# Designing a minibinder against Chloropicon prefoldin subunit 4

The starting design was a 91-residue minibinder that sat across a strand hairpin and the neighbouring helices of its target, prefoldin subunit 4 from Chloropicon.

Target sequence: MPSAPNAPQVTKEDQDQINAFGRLNNHYHEIQGKIKAKKKYSEDLEDASNELMLADGDIVKYSYGFVFVHMSEDTAEEKLTAAQEEVDQDITALEGELQDIRKNMDGLKTTLYSKFGNTINLEEE

Starting design: SRIIRRLIAAARAYLARLEAMQAQGIRPPARELRIEVNGPIRIDDLGDEDDYIIEPIGPAGYLPVIIENDDEFAAYIARARAFIAELERRQ

Structure prediction before any mutation:
Amino acid sequence: MPSAPNAPQVTKEDQDQINAFGRLNNHYHEIQGKIKAKKKYSEDLEDASNELMLADGDIVKYSYGFVFVHMSEDTAEEKLTAAQEEVDQDITALEGELQDIRKNMDGLKTTLYSKFGNTINLEEE
Amino acid sequence: SRIIRRLIAAARAYLARLEAMQAQGIRPPARELRIEVNGPIRIDDLGDEDDYIIEPIGPAGYLPVIIENDDEFAAYIARARAFIAELERRQ
Repeated sequence: MPSAPNAPQVTKEDQDQINAFGRLNNHYHEIQGKIKAKKKYSEDLEDASNELMLADGDIVKYSYGFVFVHMSEDTAEEKLTAAQEEVDQDITALEGELQDIRKNMDGLKTTLYSKFGNTINLEEE
Repeated sequence: SRIIRRLIAAARAYLARLEAMQAQGIRPPARELRIEVNGPIRIDDLGDEDDYIIEPIGPAGYLPVIIENDDEFAAYIARARAFIAELERRQ
């Protein structure tokens, strides 16, 4: 039918918003992947700290690739504690970023669906 | 950095052991390593200020993994070479 002359036209600004949603969606999934990797790292650090608490010697062997690095128990504890604090801060920051991305995506969804209804479909995969 | 050079030296000593075994046609048996701390401390976090003892992984004559054929042994040696190459890029 020729005659949806009253259908809203897609403006440059609308196109920019649709493109922005796509970029935010990609960024959202990227940040999710980083959080997952950081949480795995945090678990590995916790496991290493638990293993260190069970060690009986003053010197422990730290495995790194194809070598052992011998550390005092105190040095190993210091290194593991510092790494745990850093990764916890990283996770907190990434979770905040994810929340901000979610808010922006929801805002764009509301605006675009308000104008175009179900004539558009904003994918979130 | 000085820690990276020391890590390279130890890894090269290990690689030399592997290459010697390969040249002799030896595939040594696997032996589980006792890893007292198996953690993901990154090389950048080791620092030069601590007095570390650094040695090749595992005792001479054994591998920390099961190697069932020549191709698997070659792949394991290739992994050791790649590890050294990565350390050399950090210098």

A long binder loop ran beside the hairpin's first strand, where binder Val37 made backbone hydrogen bonds with target Lys61 and Ser63. A short binder strand paired with the other edge, at target Phe68 and His70, while two binder helices gathered around target Phe66 at the tip.

All the structures here, and every gain, loss or neutral effect, were estimated by computation and not measured. Each variant was made from the working design, meaning the best one up to that point, and compared with it.

## The two edges of the hairpin

The E36D variant showed improved predicted binding and became the working design. In the binder's long loop, Glu36 had only grazed the target. Asp36 packed against target Ala55, Val60 and Lys61 and hydrogen-bonded to the Lys61 backbone. The shorter side chain may have let the loop settle closer to the strand, although binder Glu55 lost its salt bridge to Lys61.

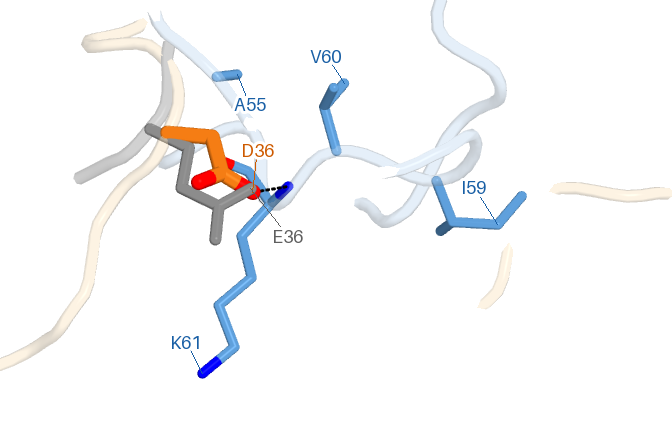
E36D near target Ala55, Ile59, Val60 and Lys61, with the old side chain in gray, the new one in orange and target residues in blue. Throughout, dashed lines are the polar contacts of just the one model drawn; the text follows the consensus of the predictions, so the two can differ.

The I35F and E55F variant was predicted to bind far worse, and could not be placed reliably on the target. Binder Ile35 had rested on target Ser63 and Phe68, while Glu55, on the short strand, had packed against Phe68 and His70 and hydrogen-bonded to both. Two new rings might have crowded Phe68, but either mutation could have been responsible.

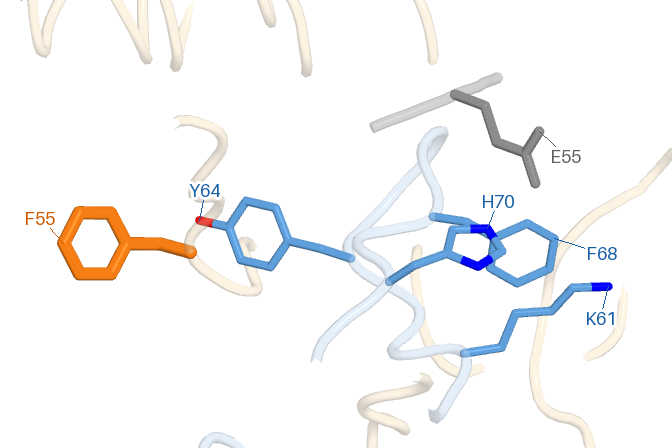
E55F, laid onto the earlier design's pose, with target Lys61, Tyr64, Phe68 and His70.

## Around the hairpin tip

Modelling said that A10L with I43V greatly weakened the interface, leaving no dependable bound arrangement. Ala10 in the binder's first helix had touched target Val67, and Ile43 in the loop had touched target Tyr64. One side chain grew and the other shrank, so crowding and lost packing were both plausible.

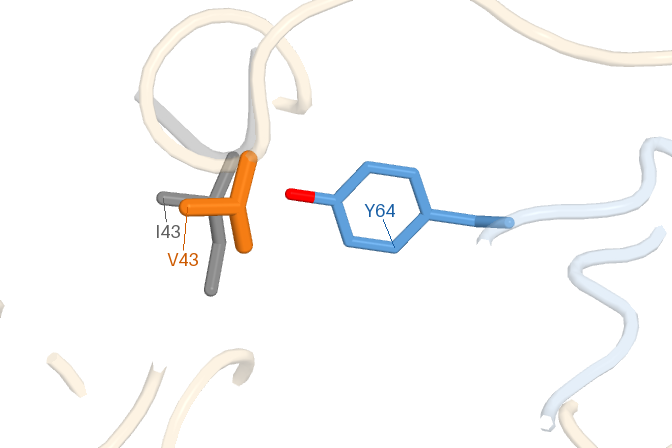
I43V beside target Tyr64.

Predicted engagement of the target by the P56L variant waned. Pro56, in the binder's strand, had only brushed target residues 66 to 68, and Leu56 made no lasting contact. The salt bridge from binder Glu55 to target Lys61 returned, but binder Ala10, Leu33 and Asp36 each lost a packing contact. Proline's constrained backbone probably helped position the surrounding structure.

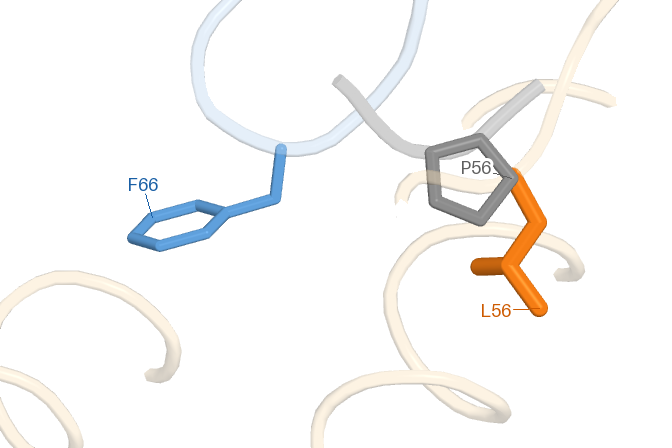
P56L beside target Phe66.

## The loop against the target's helix

The P40Y variant's predicted affinity stayed about level with the working design, which was retained. Binder Pro40 had packed on target Asp44, Leu45, Ala48 and Leu80. Tyrosine kept only Asp44 and Ala48, plus the backbone hydrogen bond to target Tyr41, so the larger ring bought no extra packing of its own.

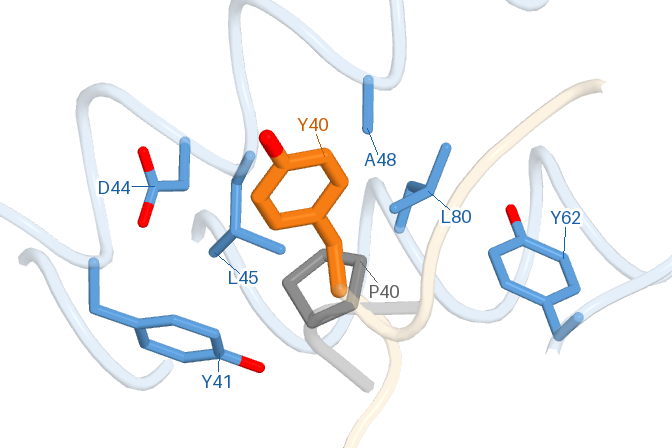
P40Y among target Tyr41, Asp44, Leu45, Ala48, Tyr62 and Leu80.

The N38R variant showed essentially unchanged predicted binding and was set aside. Binder Asn38 had hydrogen-bonded to target Ser63 and made a backbone hydrogen bond to target Glu51. Arginine kept the latter and traded the former for a salt bridge with Glu51. Charge pairs exposed to water often add little, which may have applied here.

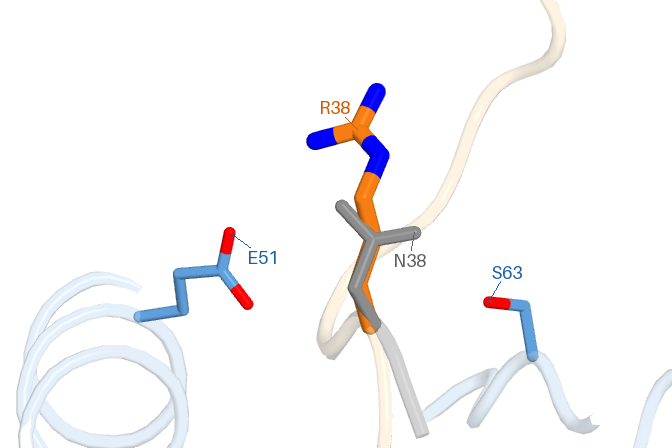
N38R with target Glu51 and Ser63.

## The binder's helices and the nearby loop

The L7K and F83L variant was expected to bind far worse, and no convincing complex emerged. Leu7 in the binder's first helix had packed on target Tyr64, and Phe83 in the second had covered Tyr64, Gly65 and Phe66. Adding a charge and removing a ring could each have spoiled this hydrophobic cover, and their effects were not separated.

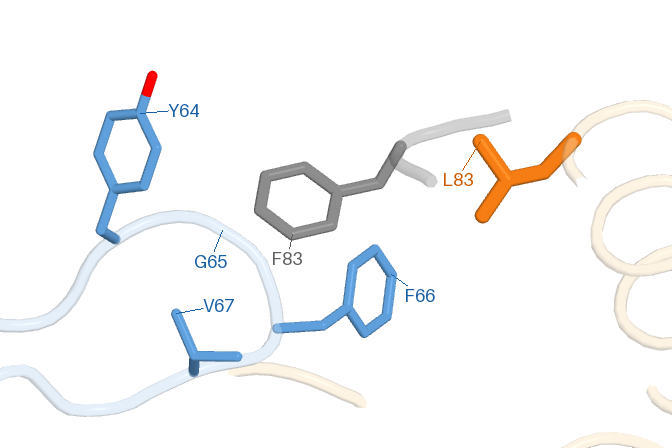
F83L, laid onto the earlier design's pose, with target Tyr64, Gly65, Phe66 and Val67.

According to the model, N38Q left the interface about as strong as before, and it was not kept. Back in the loop, the longer amide retained the backbone hydrogen bond to target Glu51 but lost the bond to Ser63, while binder Gly39 gained one to target Tyr62. As with arginine, the Ser63 bond appeared dispensable.

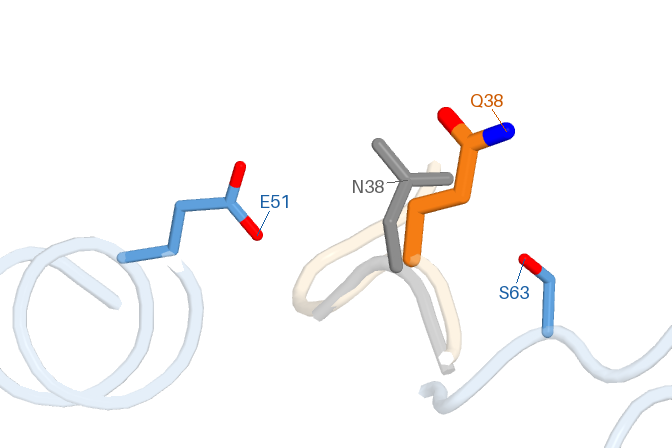
N38Q with target Glu51 and Ser63.

Computed engagement by the A11Q variant fell sharply, with no trustworthy placement on the target. Ala11, in the binder's first helix, had only just reached target Val67. A long polar side chain may not have fitted there, or may have disturbed the binder's own packing, but the slight original contact did not settle the matter.

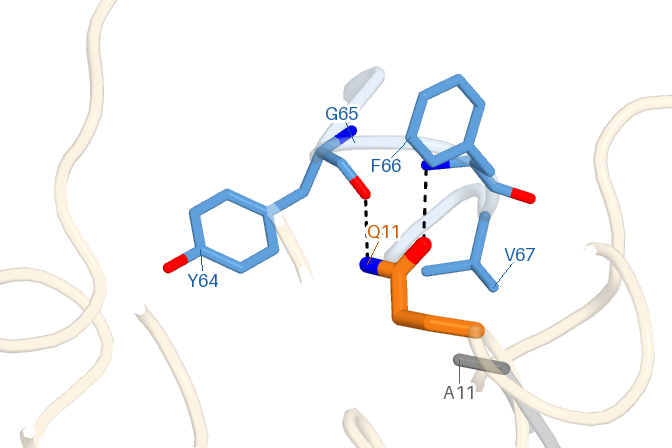
A11Q near target Tyr64, Gly65, Phe66 and Val67.

## The short strand and the long loop

The I53F variant's affinity was predicted to remain near that of the working design, so Ile53 stayed. On the binder's strand, both residues packed against target His70 and paired with its backbone. Binder Glu49 picked up contacts with target Thr75 and Lys79, without a clear benefit. Either hydrophobic side chain seemed to serve.

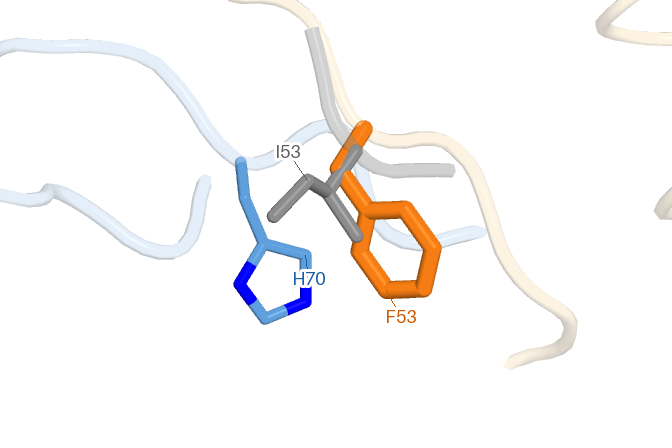
I53F beside target His70.

The P40G variant showed stronger predicted binding and became the working design. Glycine gave up all of proline's packing on the target's helices but kept the backbone hydrogen bond to target Tyr41. Nearby, binder Val37 gained packing on target Glu51, and Ile41 on target Met71. Binder Arg42 and Asp45 also escaped like-charge approaches to target Lys38 and Glu86. Glycine's backbone freedom probably let the loop seat better than proline or tyrosine allowed.

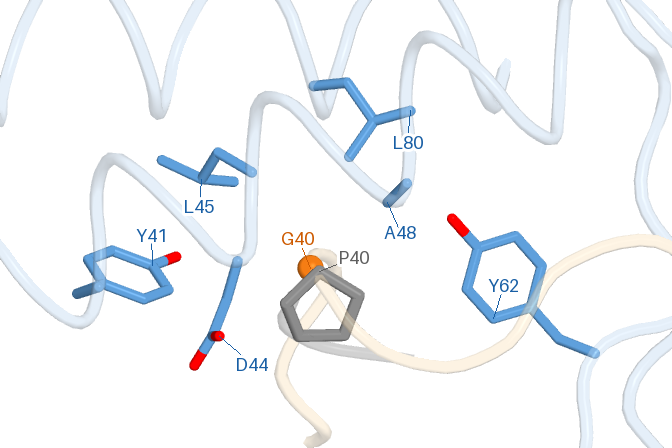
P40G among target Tyr41, Asp44, Leu45, Ala48, Tyr62 and Leu80.

The I43L and I57M variant was predicted to bind better, and both mutations were carried forward. Binder Leu43 packed on target Tyr64, as isoleucine had. Met57, just past the binder's strand, kept the backbone pairing with target Phe66 and the packing on Phe66 and Phe68, and added Val67. Binder Ile41 also gained target Leu45 while losing Met71 and Ala76. Flexible methionine may have followed the hairpin's surface better, but neither mutation was tested alone.

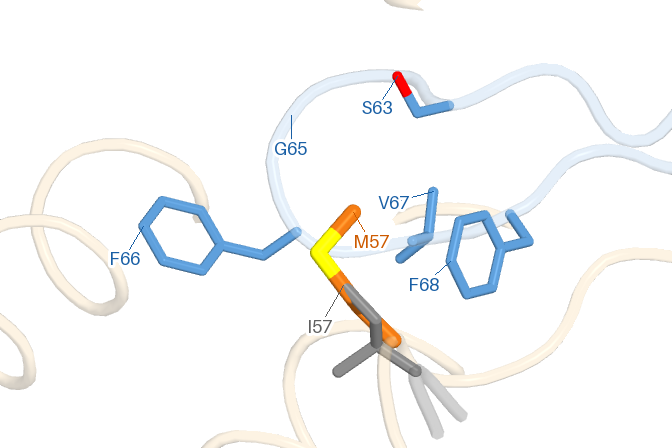
I57M with target Ser63, Gly65, Phe66, Val67 and Phe68.

Modelling indicated that I35L weakened the interface severely. Binder Ile35 had spanned target Ser63 and Phe68, whereas leucine reached only Phe68, and neighbouring Asp36 lost its contact with target Ala55. Since the two side chains are the same size, shape was the likely issue: isoleucine branches next to the backbone and favours an extended chain.

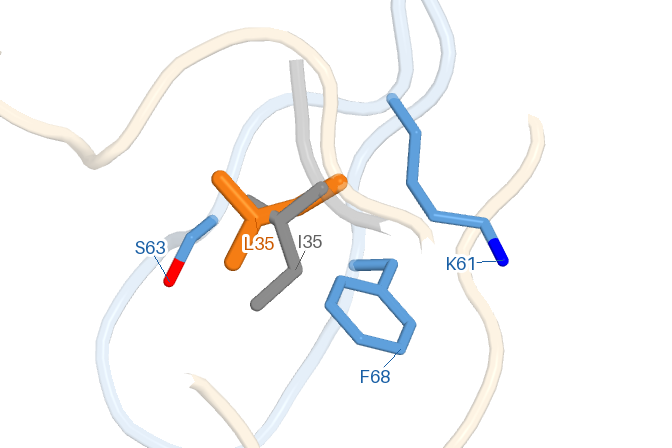
I35L with target Lys61, Ser63 and Phe68.

Predicted engagement by the I53E variant dropped steeply. Glutamate kept the backbone pairing with target His70 and even packed against it, which Ile53 no longer did in the working design. Elsewhere, binder Arg42 gained a salt bridge to target Glu86, while binder Ile41, Asp45 and Glu49 lost packing. These mixed changes did not readily explain so large a fall. Glutamate may have supported the strand less well than isoleucine or phenylalanine.

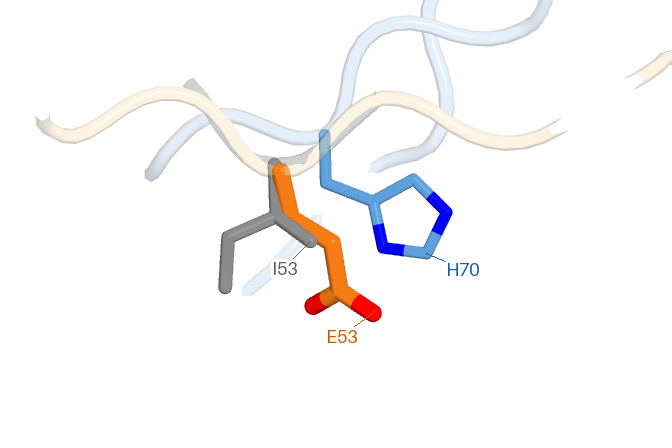
I53E beside target His70.

The G40P variant's computed affinity sank far below that of the working design. The restored proline packed on target Tyr41, Asp44, Leu45 and Ala48, which glycine had only skimmed. However, binder Asn38 and Gly39 lost hydrogen bonds to target Ser63 and Tyr62, and binder Arg42 again neared the like charge of target Lys38. This supported the idea that loop geometry outweighed packing at position 40.

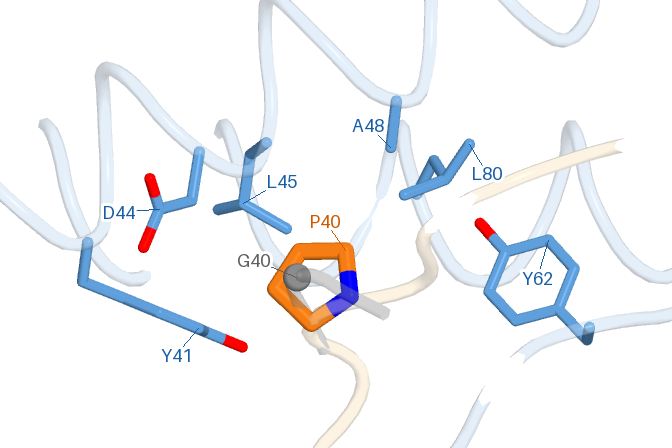
G40P among target Tyr41, Asp44, Leu45, Ala48, Tyr62 and Leu80.

The I35G variant showed greatly reduced predicted binding. Without a side chain, binder position 35 hardly reached target Ser63 or Phe68. Binder Asp36, Asn38 and Ile41 also lost contacts, to target Ala55, Ser63 and Leu45 respectively. Together with the leucine result, this suggested that isoleucine's particular shape anchored the loop.

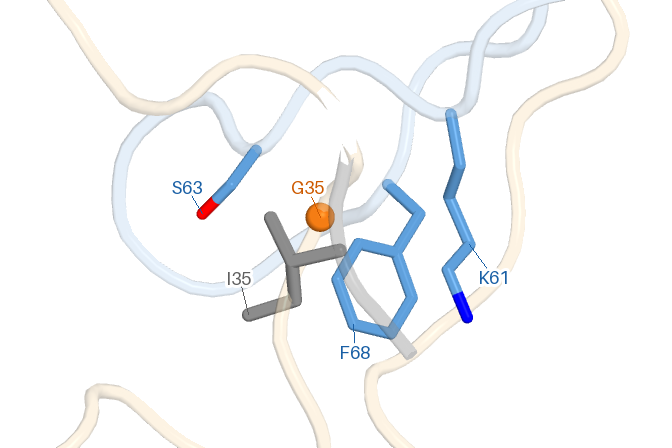
I35G with target Lys61, Ser63 and Phe68.

## What this target wants from a binder

The best design carried E36D, P40G, I43L and I57M. It was predicted to bind far better than the starting design, with a confidently modelled interface.

Final design: SRIIRRLIAAARAYLARLEAMQAQGIRPPARELRIDVNGGIRLDDLGDEDDYIIEPMGPAGYLPVIIENDDEFAAYIARARAFIAELERRQ

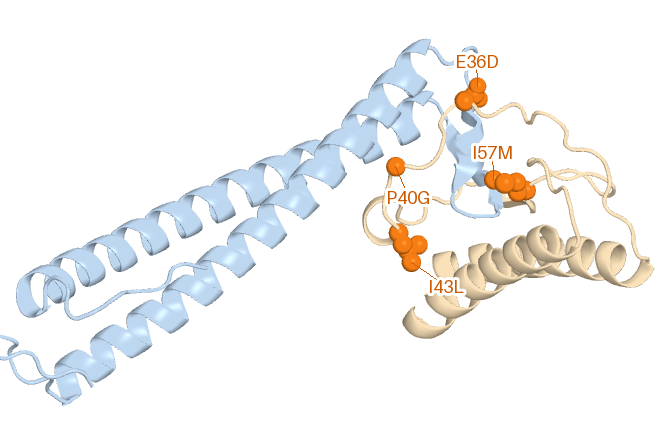
The final complex, with the target in pale blue, the binder in pale orange and the side chains that differ from the start as orange spheres.

The predictions favoured a binder that paired its backbone with both edges of the hairpin: binder residues 36, 37 and 39 with target Lys61 and Ser63, and binder residues 53, 55 and 57 with target His70, Phe68 and Phe66. In the loop, they preferred isoleucine at 35, the short aspartate at 36 and glycine at 40, while position 38 accepted asparagine, arginine or glutamine. The strand fared well with a hydrophobic residue at 53 and proline at 56.

Around target Tyr64, Phe66 and Val67, the favoured design supplied a largely hydrophobic cover from binder Leu7, Ala10, Tyr14, Leu43, Met57, Tyr76 and Phe83, with a small alanine at 11. Support for the individual choices at 7, 10, 43, 55, 57 and 83 was weaker, because they were only changed in pairs.

The predictions argued against leucine or glycine at binder position 35, proline at 40, glutamate at 53, leucine at 56 and glutamine at 11. Extra packing or a new salt bridge was not enough by itself, and mutations were best judged by how the whole loop and strand sat against the hairpin.